Student: What is the target, and where does the binder sit on it?

Tutor: It is a Chitinophaga protein annotated as phage tail assembly chaperone E, or 41 or 14, and our sequence may be one domain of it. The binder, a nanobody, sits on a mostly helical surface with some adjoining loops. Every structure and outcome we discuss is a computed prediction, not a measurement.

Student: The target sequence is: MNEGTNEKKMPLRSVSVRIGNNDYTINYPNTGQLIDIDVLKAQFSGGNYEKLKYSYDAGFLRSAVTIDAVATLNVLLPQLREDLTVKSLFALDRDKMEMVLQAYISTVVPWFEEWDKLLAVPNDKQP

The starting nanobody is: QVQLQESGGGLVQPGGSLRLSCAASGFELDFVVLSWVRQAPGEGREWVSSIYTYADVTYYADSVKGRFTIARDNVKNTLYLLMDSLKSDDTAVYYCARRRLLARRYDSWGQGTQVTVSS

Predicted structure:
């Protein structure tokens, strides 16, 4: 799950992520789950997700990353809310949300990027 | 405007060590991916190492694993590449580059620093 690897390997279809004291298995989303995630990103951002995502304002970037994590985990790991004793992951205190984001960014984000590289139409000449 | 500036390159004997620095200005280092990329004369660019800054998760090309270490100093807004056990094949211009965590393309590049490994 390396952004810069040059090897032609298929990404794993599932990953294990530790959140708090629990290990969770997350499977790569099917088409319906991808659509559900995109819909949630739109809902949570009021239609502004792409604007937040491409900002260099620290607060807007944090919001985009948080929305990305919550939308994805709501679909792929719906039991997480119950395990963290909240009705919404947005209701987590800051220290708990930071724990979730650390785990998400450590494992899920690079893993999705490997899939995105495999599935993308090449039109970028960046190293 | 985001600016990246590399330093610390030079001439070193095989087996030697260097530490490259990349000073960043115009942005915070959180929620980005920072990378080292190198280019030898007459060759294409080769990815060397990356760090996902929020989580401090690091990745290395197979050609440099165990010899190079990527690190950052959040206080100084500086990215480092500690290079040990240098070989002639490591001779190249080394660039640092940045992208936003959720973006695919690098949006900022330094001008590069020359590393020459020669006996």
């Amino acid at each position: 799950m390396n952004e810069g690897t040059n090897e032609k390997k298929m990404p794993l279809r599932s990953v294990s992520v530790r959140i708090g004291n629990n290990d969770y298995t997350i499977n790569y989303p099917n088409t319906g789950q991808l659509i559900d995630i995109d819909v949630l990103k739109a809902q949570f951002s009021g239609g502004n997700y792409e604007k937040l995502k491409y900002s260099y304002d620290a607060g807007f970037l944090r919001s985009a990353v948080t929305i990305d994590a919550v939308a994805t985990l709501n679909v792929l790991l719906p039991q997480l809310r119950e395990d963290l004793t909240v009705k919404s992951l947005f209701a987590l205190d800051r220290d708990k949300m930071e724990m979730v984001l650390q785990a998400y960014i450590s494992t899920v984000v690079p893993w999705f990027e490997e899939w995105d590289k495999l599935l993308a139409v090449p039109n970028d000449k960046q190293p | 405007q985001v600016q990246l500036q590399e330093s610390g390159g030079g001439l070193v004997q095989p087996g030697g060590s260097l530490r490259l620095s990349c000073a960043a200005s115009g942005f915070e280092l959180d929620f980005v991916v920072l990378s080292w990329v190198r280019q030898a004369p007459g060759e294409g660019r080769e990815w060397v190492s990356s760090i996902y800054t929020y989580a401090d998760v690091t990745y290395y090309a197979d050609s440099v694993k165990g010899r190079f270490t990527i690190a950052r100093d959040n206080v100084k807004n500086t990215l480092y590449l500690l290079m040990d056990s240098l070989k002639s094949d490591d001779t190249a211009v080394y660039y640092c580059a940045r992208r936003r965590l959720l973006a695919r393309r690098y949006d900022s590049w330094g001008q590069g620093t020359q590393v020459t490994v020669s006996s």

Numbering runs sequentially along each chain, with no antibody scheme, and all mutations are in the binder. What does L102I do? Leu102, in CDR3, rests against the target's Lys53, Val65 and Asp68.

Tutor: This variant is a poorer predicted binder than the start, which remains the running best. Isoleucine keeps those neighbours and adds the target's Tyr49 and Ala64, so the contacts don't explain the loss. Branching nearer the backbone may suit this loop less well.

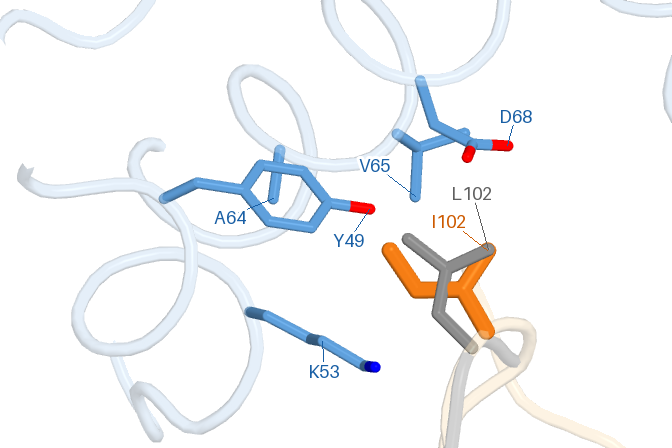
L102I beside target Tyr49, Lys53, Ala64, Val65 and Asp68, with the old side chain gray, the new one orange and target residues blue. These views use one predicted model apiece and draw its polar contacts as dashes; the text follows the consensus of the predictions, so the two can differ.

Student: What about Y59I in CDR2, where Tyr59 only grazes the target's Pro110?

Tutor: That gives a better predicted binder and becomes the running best. Ile59 makes no lasting target contact, but the nanobody shifts and its Leu29 meets the target's Leu61. The benefit is probably indirect, with removal of the ring letting the binder settle differently.

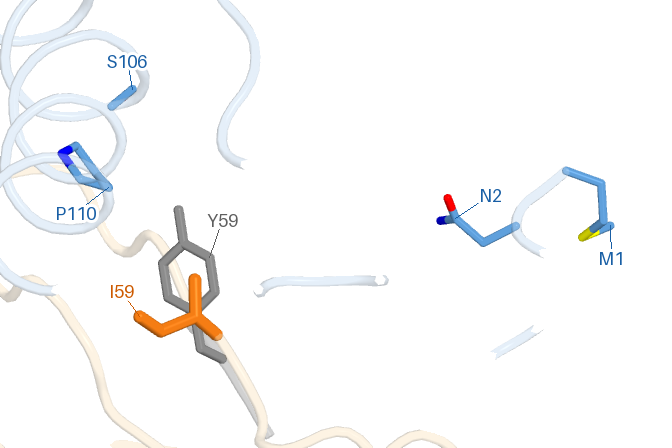
Y59I with target Met1, Asn2, Ser106 and Pro110.

Student: With Ile59 in place, consider Y54F. The binder's Tyr54, in CDR2, hydrogen bonds to target Glu98, lies against target Leu101, Gln102 and Ile105, and has a backbone hydrogen bond with Gln102.

Tutor: Predicted binding is about the same, so the running best keeps tyrosine. Phenylalanine loses the hydrogen bond to Glu98 but still touches it and retains the other contacts. The hydroxyl seems to add little.

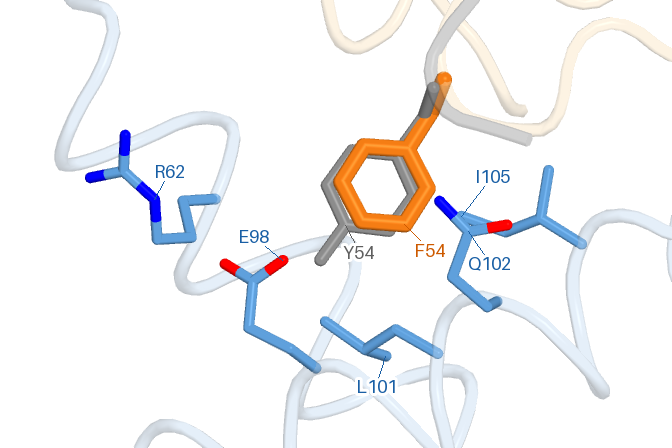
Y54F among target Glu98, Leu101, Gln102 and Ile105.

Student: And R100P? In the running best, Arg100 of CDR3 leans on the target's own Tyr54.

Tutor: The variant is a better predicted binder, and Pro100 is carried forward. It only brushes target Lys53, Tyr54 and Leu61, but the pose changes. Binder Val2, Glu28 and Ala55 now meet target Tyr56, Ala58 and Gln102, respectively, while some contacts go, including that of binder Leu29. Proline restricts the backbone and may hold CDR3 in a shape that suits this surface.

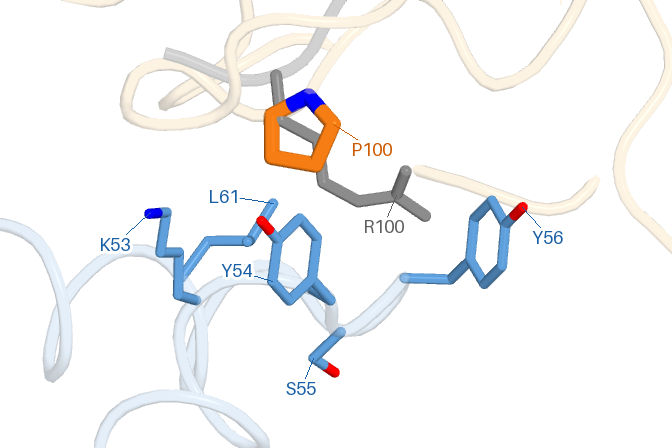
R100P near target Lys53, Tyr54, Tyr56 and Leu61.

Student: How does Y54P fare? The binder's Tyr54 still touches target Glu98, Gln102 and Ile105, with its hydrogen bonds intact.

Tutor: It makes a better predicted binder and joins Ile59 and Pro100 in the running best. Pro54 has only faint contact with Gln102 and Ile105, and binder Leu101 leaves target Val109. However, the backbone hydrogen bond with Gln102 passes to binder Ala55. This suggests that the shape of CDR2 matters more here than the ring's contacts.

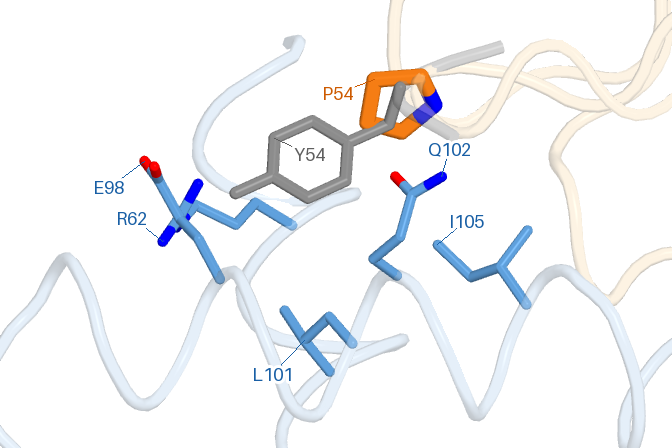
Y54P with target Glu98, Leu101, Gln102 and Ile105.

Student: In CDR1, Phe31 nestles among the target's Leu61, Arg62, Val65 and Ile105. What happens with F31Y?

Tutor: It is a comparable predicted binder, and Phe31 stays. Tyrosine keeps all those contacts and adds a hydrogen bond to target Glu98. That bond may only repay the cost of taking the polar groups out of water.

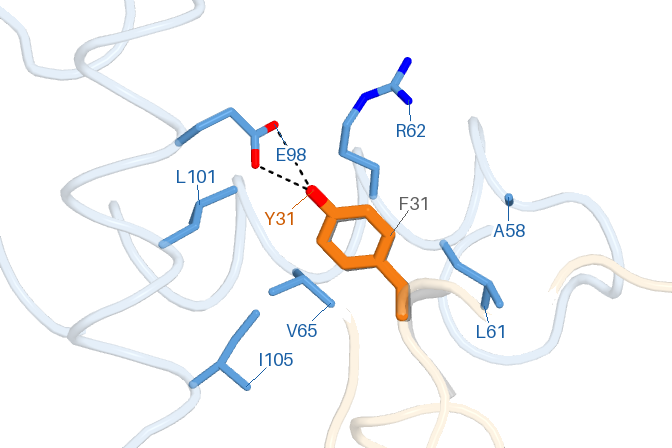
F31Y amid target Leu61, Arg62, Val65, Glu98 and Ile105.

Student: And F31V, putting a small branched side chain among those same residues?

Tutor: Valine gives a poorer predicted binder than the running best. It touches target Leu61, Arg62 and Val65 but not Ile105. New contacts elsewhere, such as binder Val37 and Trp109 with target Pro127, don't compensate. Valine is probably too short to span the patch.

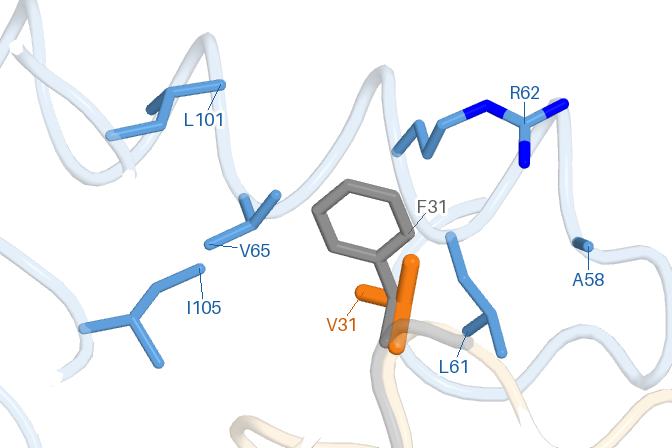
F31V beside target Leu61, Arg62, Val65 and Ile105.

Student: What does F31I do in the ring's place?

Tutor: This is also a poorer predicted binder, so Phe31 remains. Isoleucine has the same partners as valine and likewise misses target Ile105. Binder Asp30 gains a salt bridge with target Arg62, while binder Ala55 loses its backbone bond to target Gln102. One more carbon apparently cannot replace the ring's reach.

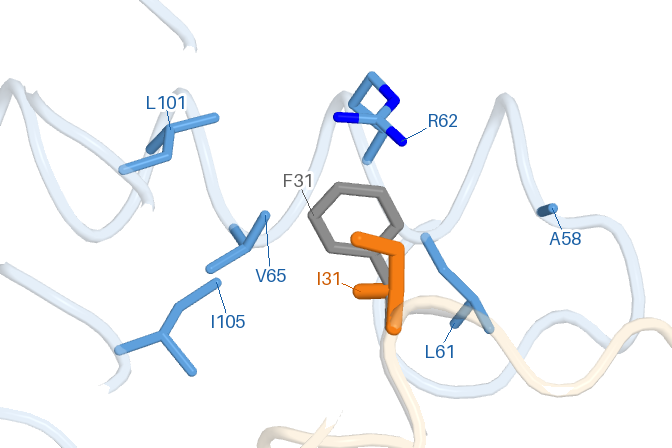
F31I with target Leu61, Arg62, Val65 and Ile105.

Student: How about F31S, trading that ring for a small polar group?

Tutor: The result is a far poorer predicted binder. Serine holds on to target Leu61 alone, the nanobody shifts, and binder Ala55 again loses its backbone bond. Binder Asp30 pairs with target Arg62 here too, but that seems little recompense for leaving the hydrophobic patch uncovered.

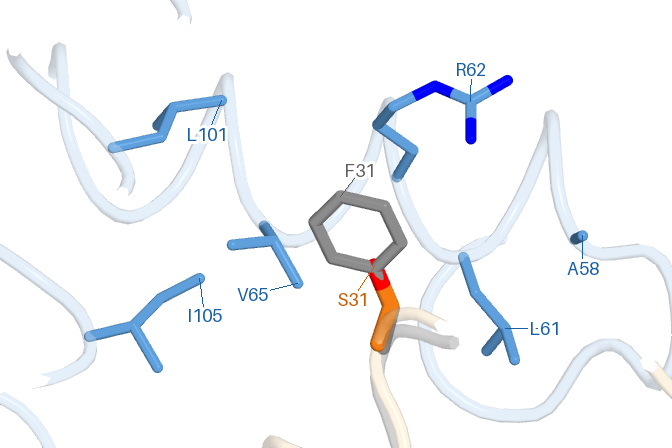
F31S near target Leu61, Arg62, Val65 and Ile105.

Student: In the running best, Ile59 of CDR2 just skims the target's Asn2 and Glu3. What comes of I59L?

Tutor: Predicted binding is essentially unchanged, and Ile59 is retained. Leucine has no persistent contact with the target, which may be why either side chain serves.

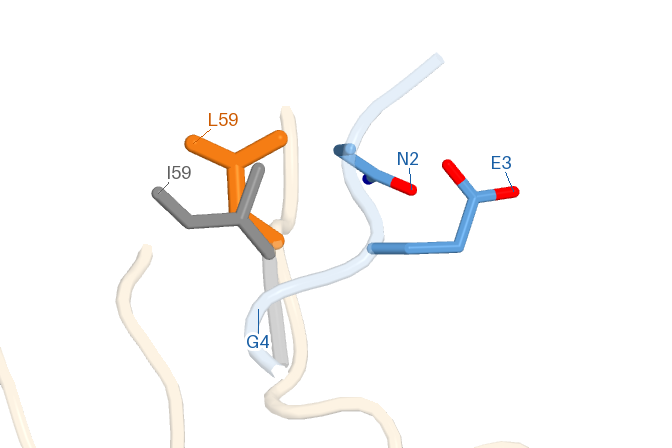
I59L with target Asn2, Glu3 and Gly4.

Student: What of F31L, again replacing the ring that lies on target Leu61, Arg62, Val65 and Ile105?

Tutor: Leucine makes a far poorer predicted binder and is not kept. It loses Ile105 while touching the others, and the pose moves. Binder Glu28 and Asp107 part from target Ala58 and Tyr56, and binder Ala55 loses its backbone bond. Hydrophobicity alone seems insufficient, and a flat aromatic ring probably helps seat the whole nanobody.

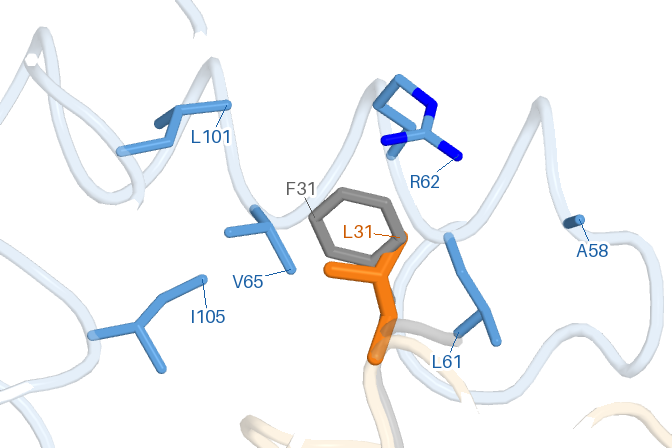
F31L among target Ala58, Leu61, Arg62, Val65 and Ile105.

Student: Next door in CDR1, Asp30 lightly touches target Ala58 and Leu61. What does D30L do?

Tutor: It leaves predicted binding about level, so Asp30 stays. Leucine merely grazes Leu61, suggesting that this position is too peripheral for a hydrophobic side chain to bury much surface.

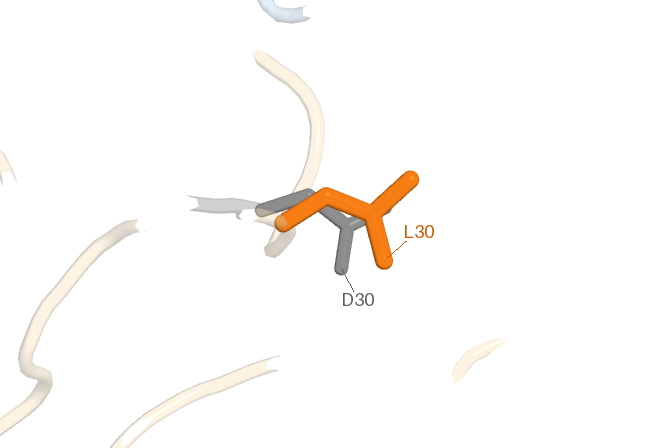
D30L in the binder, with no target residue close enough to be drawn.

Student: Arg99 in CDR3 forms a salt bridge with the target's Glu113. How does R99H compare?

Tutor: It is a poorer predicted binder, and the running best keeps arginine. Histidine hydrogen bonds to Glu113 instead. Binder Leu101 and Leu102 gain some packing, while binder Ala55 loses its backbone bond. Being shorter and mostly neutral, histidine is probably a weaker partner for the carboxylate.

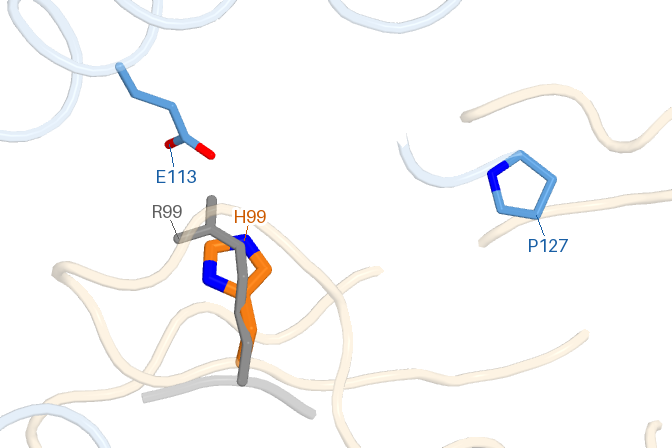
R99H with target Glu113 and Pro127.

Student: And P100D? Pro100 in CDR3 now rests on the target's Leu61.

Tutor: That variant is a far poorer predicted binder, so proline stays. Aspartate still touches Leu61 and even adds a hydrogen bond to the backbone of target Ser55, so contacts alone don't account for it. Plausible costs are a looser loop and a charge placed against a hydrophobic residue.

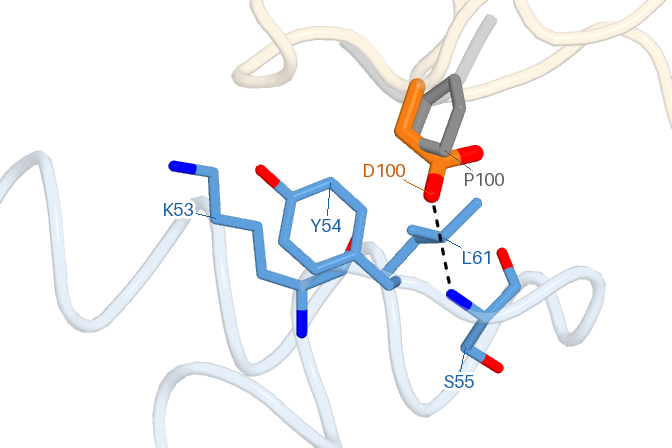
P100D beside target Lys53, Tyr54, Ser55 and Leu61.

Student: Ala55 in CDR2 touches target Ile105 and makes that backbone bond with target Gln102. What happens with A55L?

Tutor: A poorer predicted binder results, and alanine is kept. Leucine lies against both residues, but the hydrogen bond disappears. Binder Tyr52 and Val57 also lose contact with target Val109 and Ser106, respectively. The extra bulk may push CDR2 away from the helix.

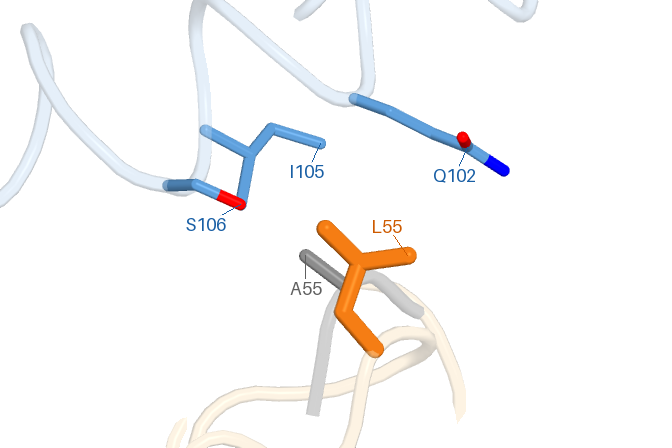
A55L next to target Gln102, Ile105 and Ser106.

Student: What about Y52D? Tyr52, also in CDR2, covers the target's Val109, Pro110 and Glu113 and hydrogen bonds to Glu113.

Tutor: Aspartate gives a far poorer predicted binder, so Tyr52 remains. Those contacts vanish, as does the backbone bond of binder Ala55, and a negative charge now sits near Glu113. Lost packing and repulsion probably both contribute.

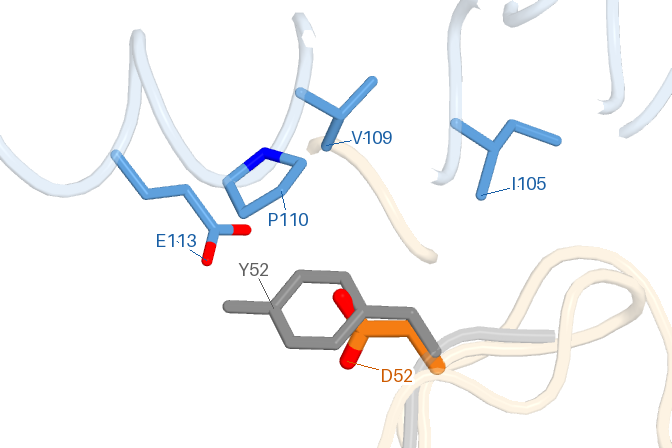
Y52D with target Ile105, Val109, Pro110 and Glu113.

Student: Arg105 in CDR3 has no consistent partner on the target. What does R105E do?

Tutor: The variant is an equivalent predicted binder, and the running best is unchanged. Glutamate finds no regular partner either, so the charge reversal probably lies outside the working interface.

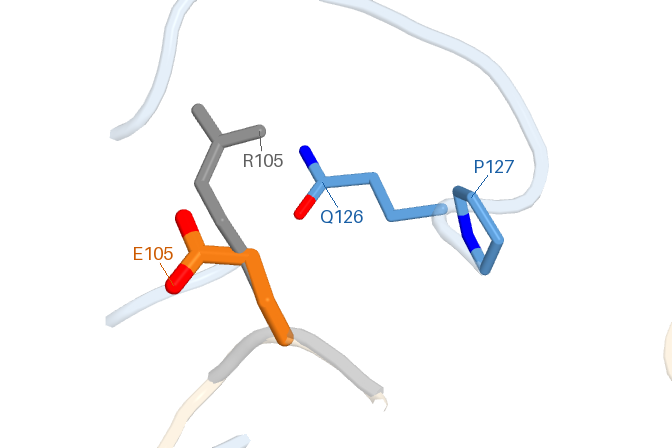
R105E with target Gln126 and Pro127.

Student: And F31E, placing an acid where Phe31 meets target Leu61, Arg62, Val65 and Ile105?

Tutor: It is a far poorer predicted binder. Glutamate forms a salt bridge with Arg62 and still touches Leu61 and Val65, but misses Ile105. Binder Glu28 leaves target Ala58, and binder Ala55 loses its backbone bond. The ion pair apparently cannot pay for losing the ring and putting a charge in a largely hydrophobic patch.

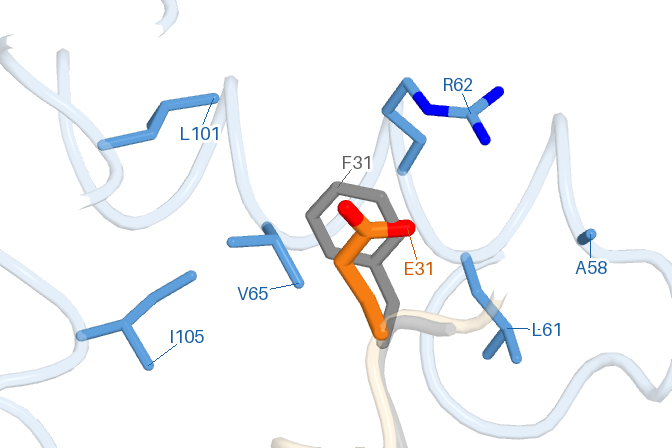
F31E amid target Leu61, Arg62, Val65 and Ile105.

Student: Which design is best overall?

Tutor: The one carrying Y59I, R100P and Y54P. It is a far better predicted binder than the start, and its interface is modelled with confidence.

Its sequence is: QVQLQESGGGLVQPGGSLRLSCAASGFELDFVVLSWVRQAPGEGREWVSSIYTPADVTIYADSVKGRFTIARDNVKNTLYLLMDSLKSDDTAVYYCARRPLLARRYDSWGQGTQVTVSS

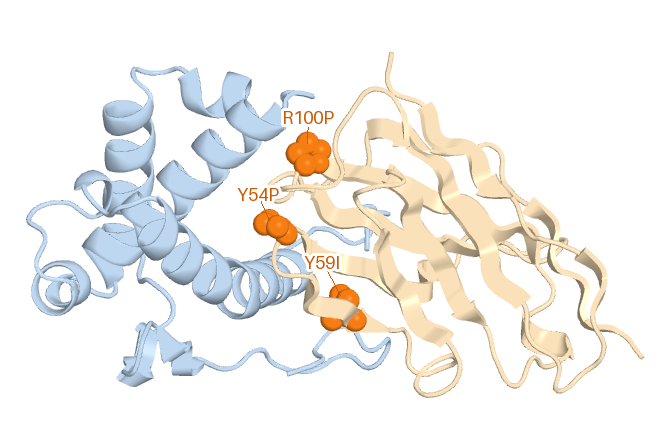
The whole final complex, with the target pale blue, the binder pale orange and the side chains that differ from the start as orange spheres.

Student: So what does this target want from a binder?

Tutor: The predictions favor an aromatic ring at binder position 31, either phenylalanine or tyrosine, spanning target Leu61, Arg62, Val65 and Ile105. They favor binder Tyr52 for packing and hydrogen bonding at target Glu113, with binder Arg99 supplying the opposite charge. At binder position 102, leucine is preferred to isoleucine. Binder Leu101 adds hydrophobic contact and binder Arg104 pairs with target Glu113 and Asp116, though no variant tests either.

Loop shape appears to matter too. In the binder, the predictions favor prolines at 54 and 100, a small alanine at 55, and isoleucine or leucine at 59, while positions 30 and 105 tolerate the mutations tried. They disfavor non-aromatic residues at 31, bulk at 55, histidine at 99 and aspartate at 52 or 100, even where the replacement brings a new hydrogen bond or salt bridge.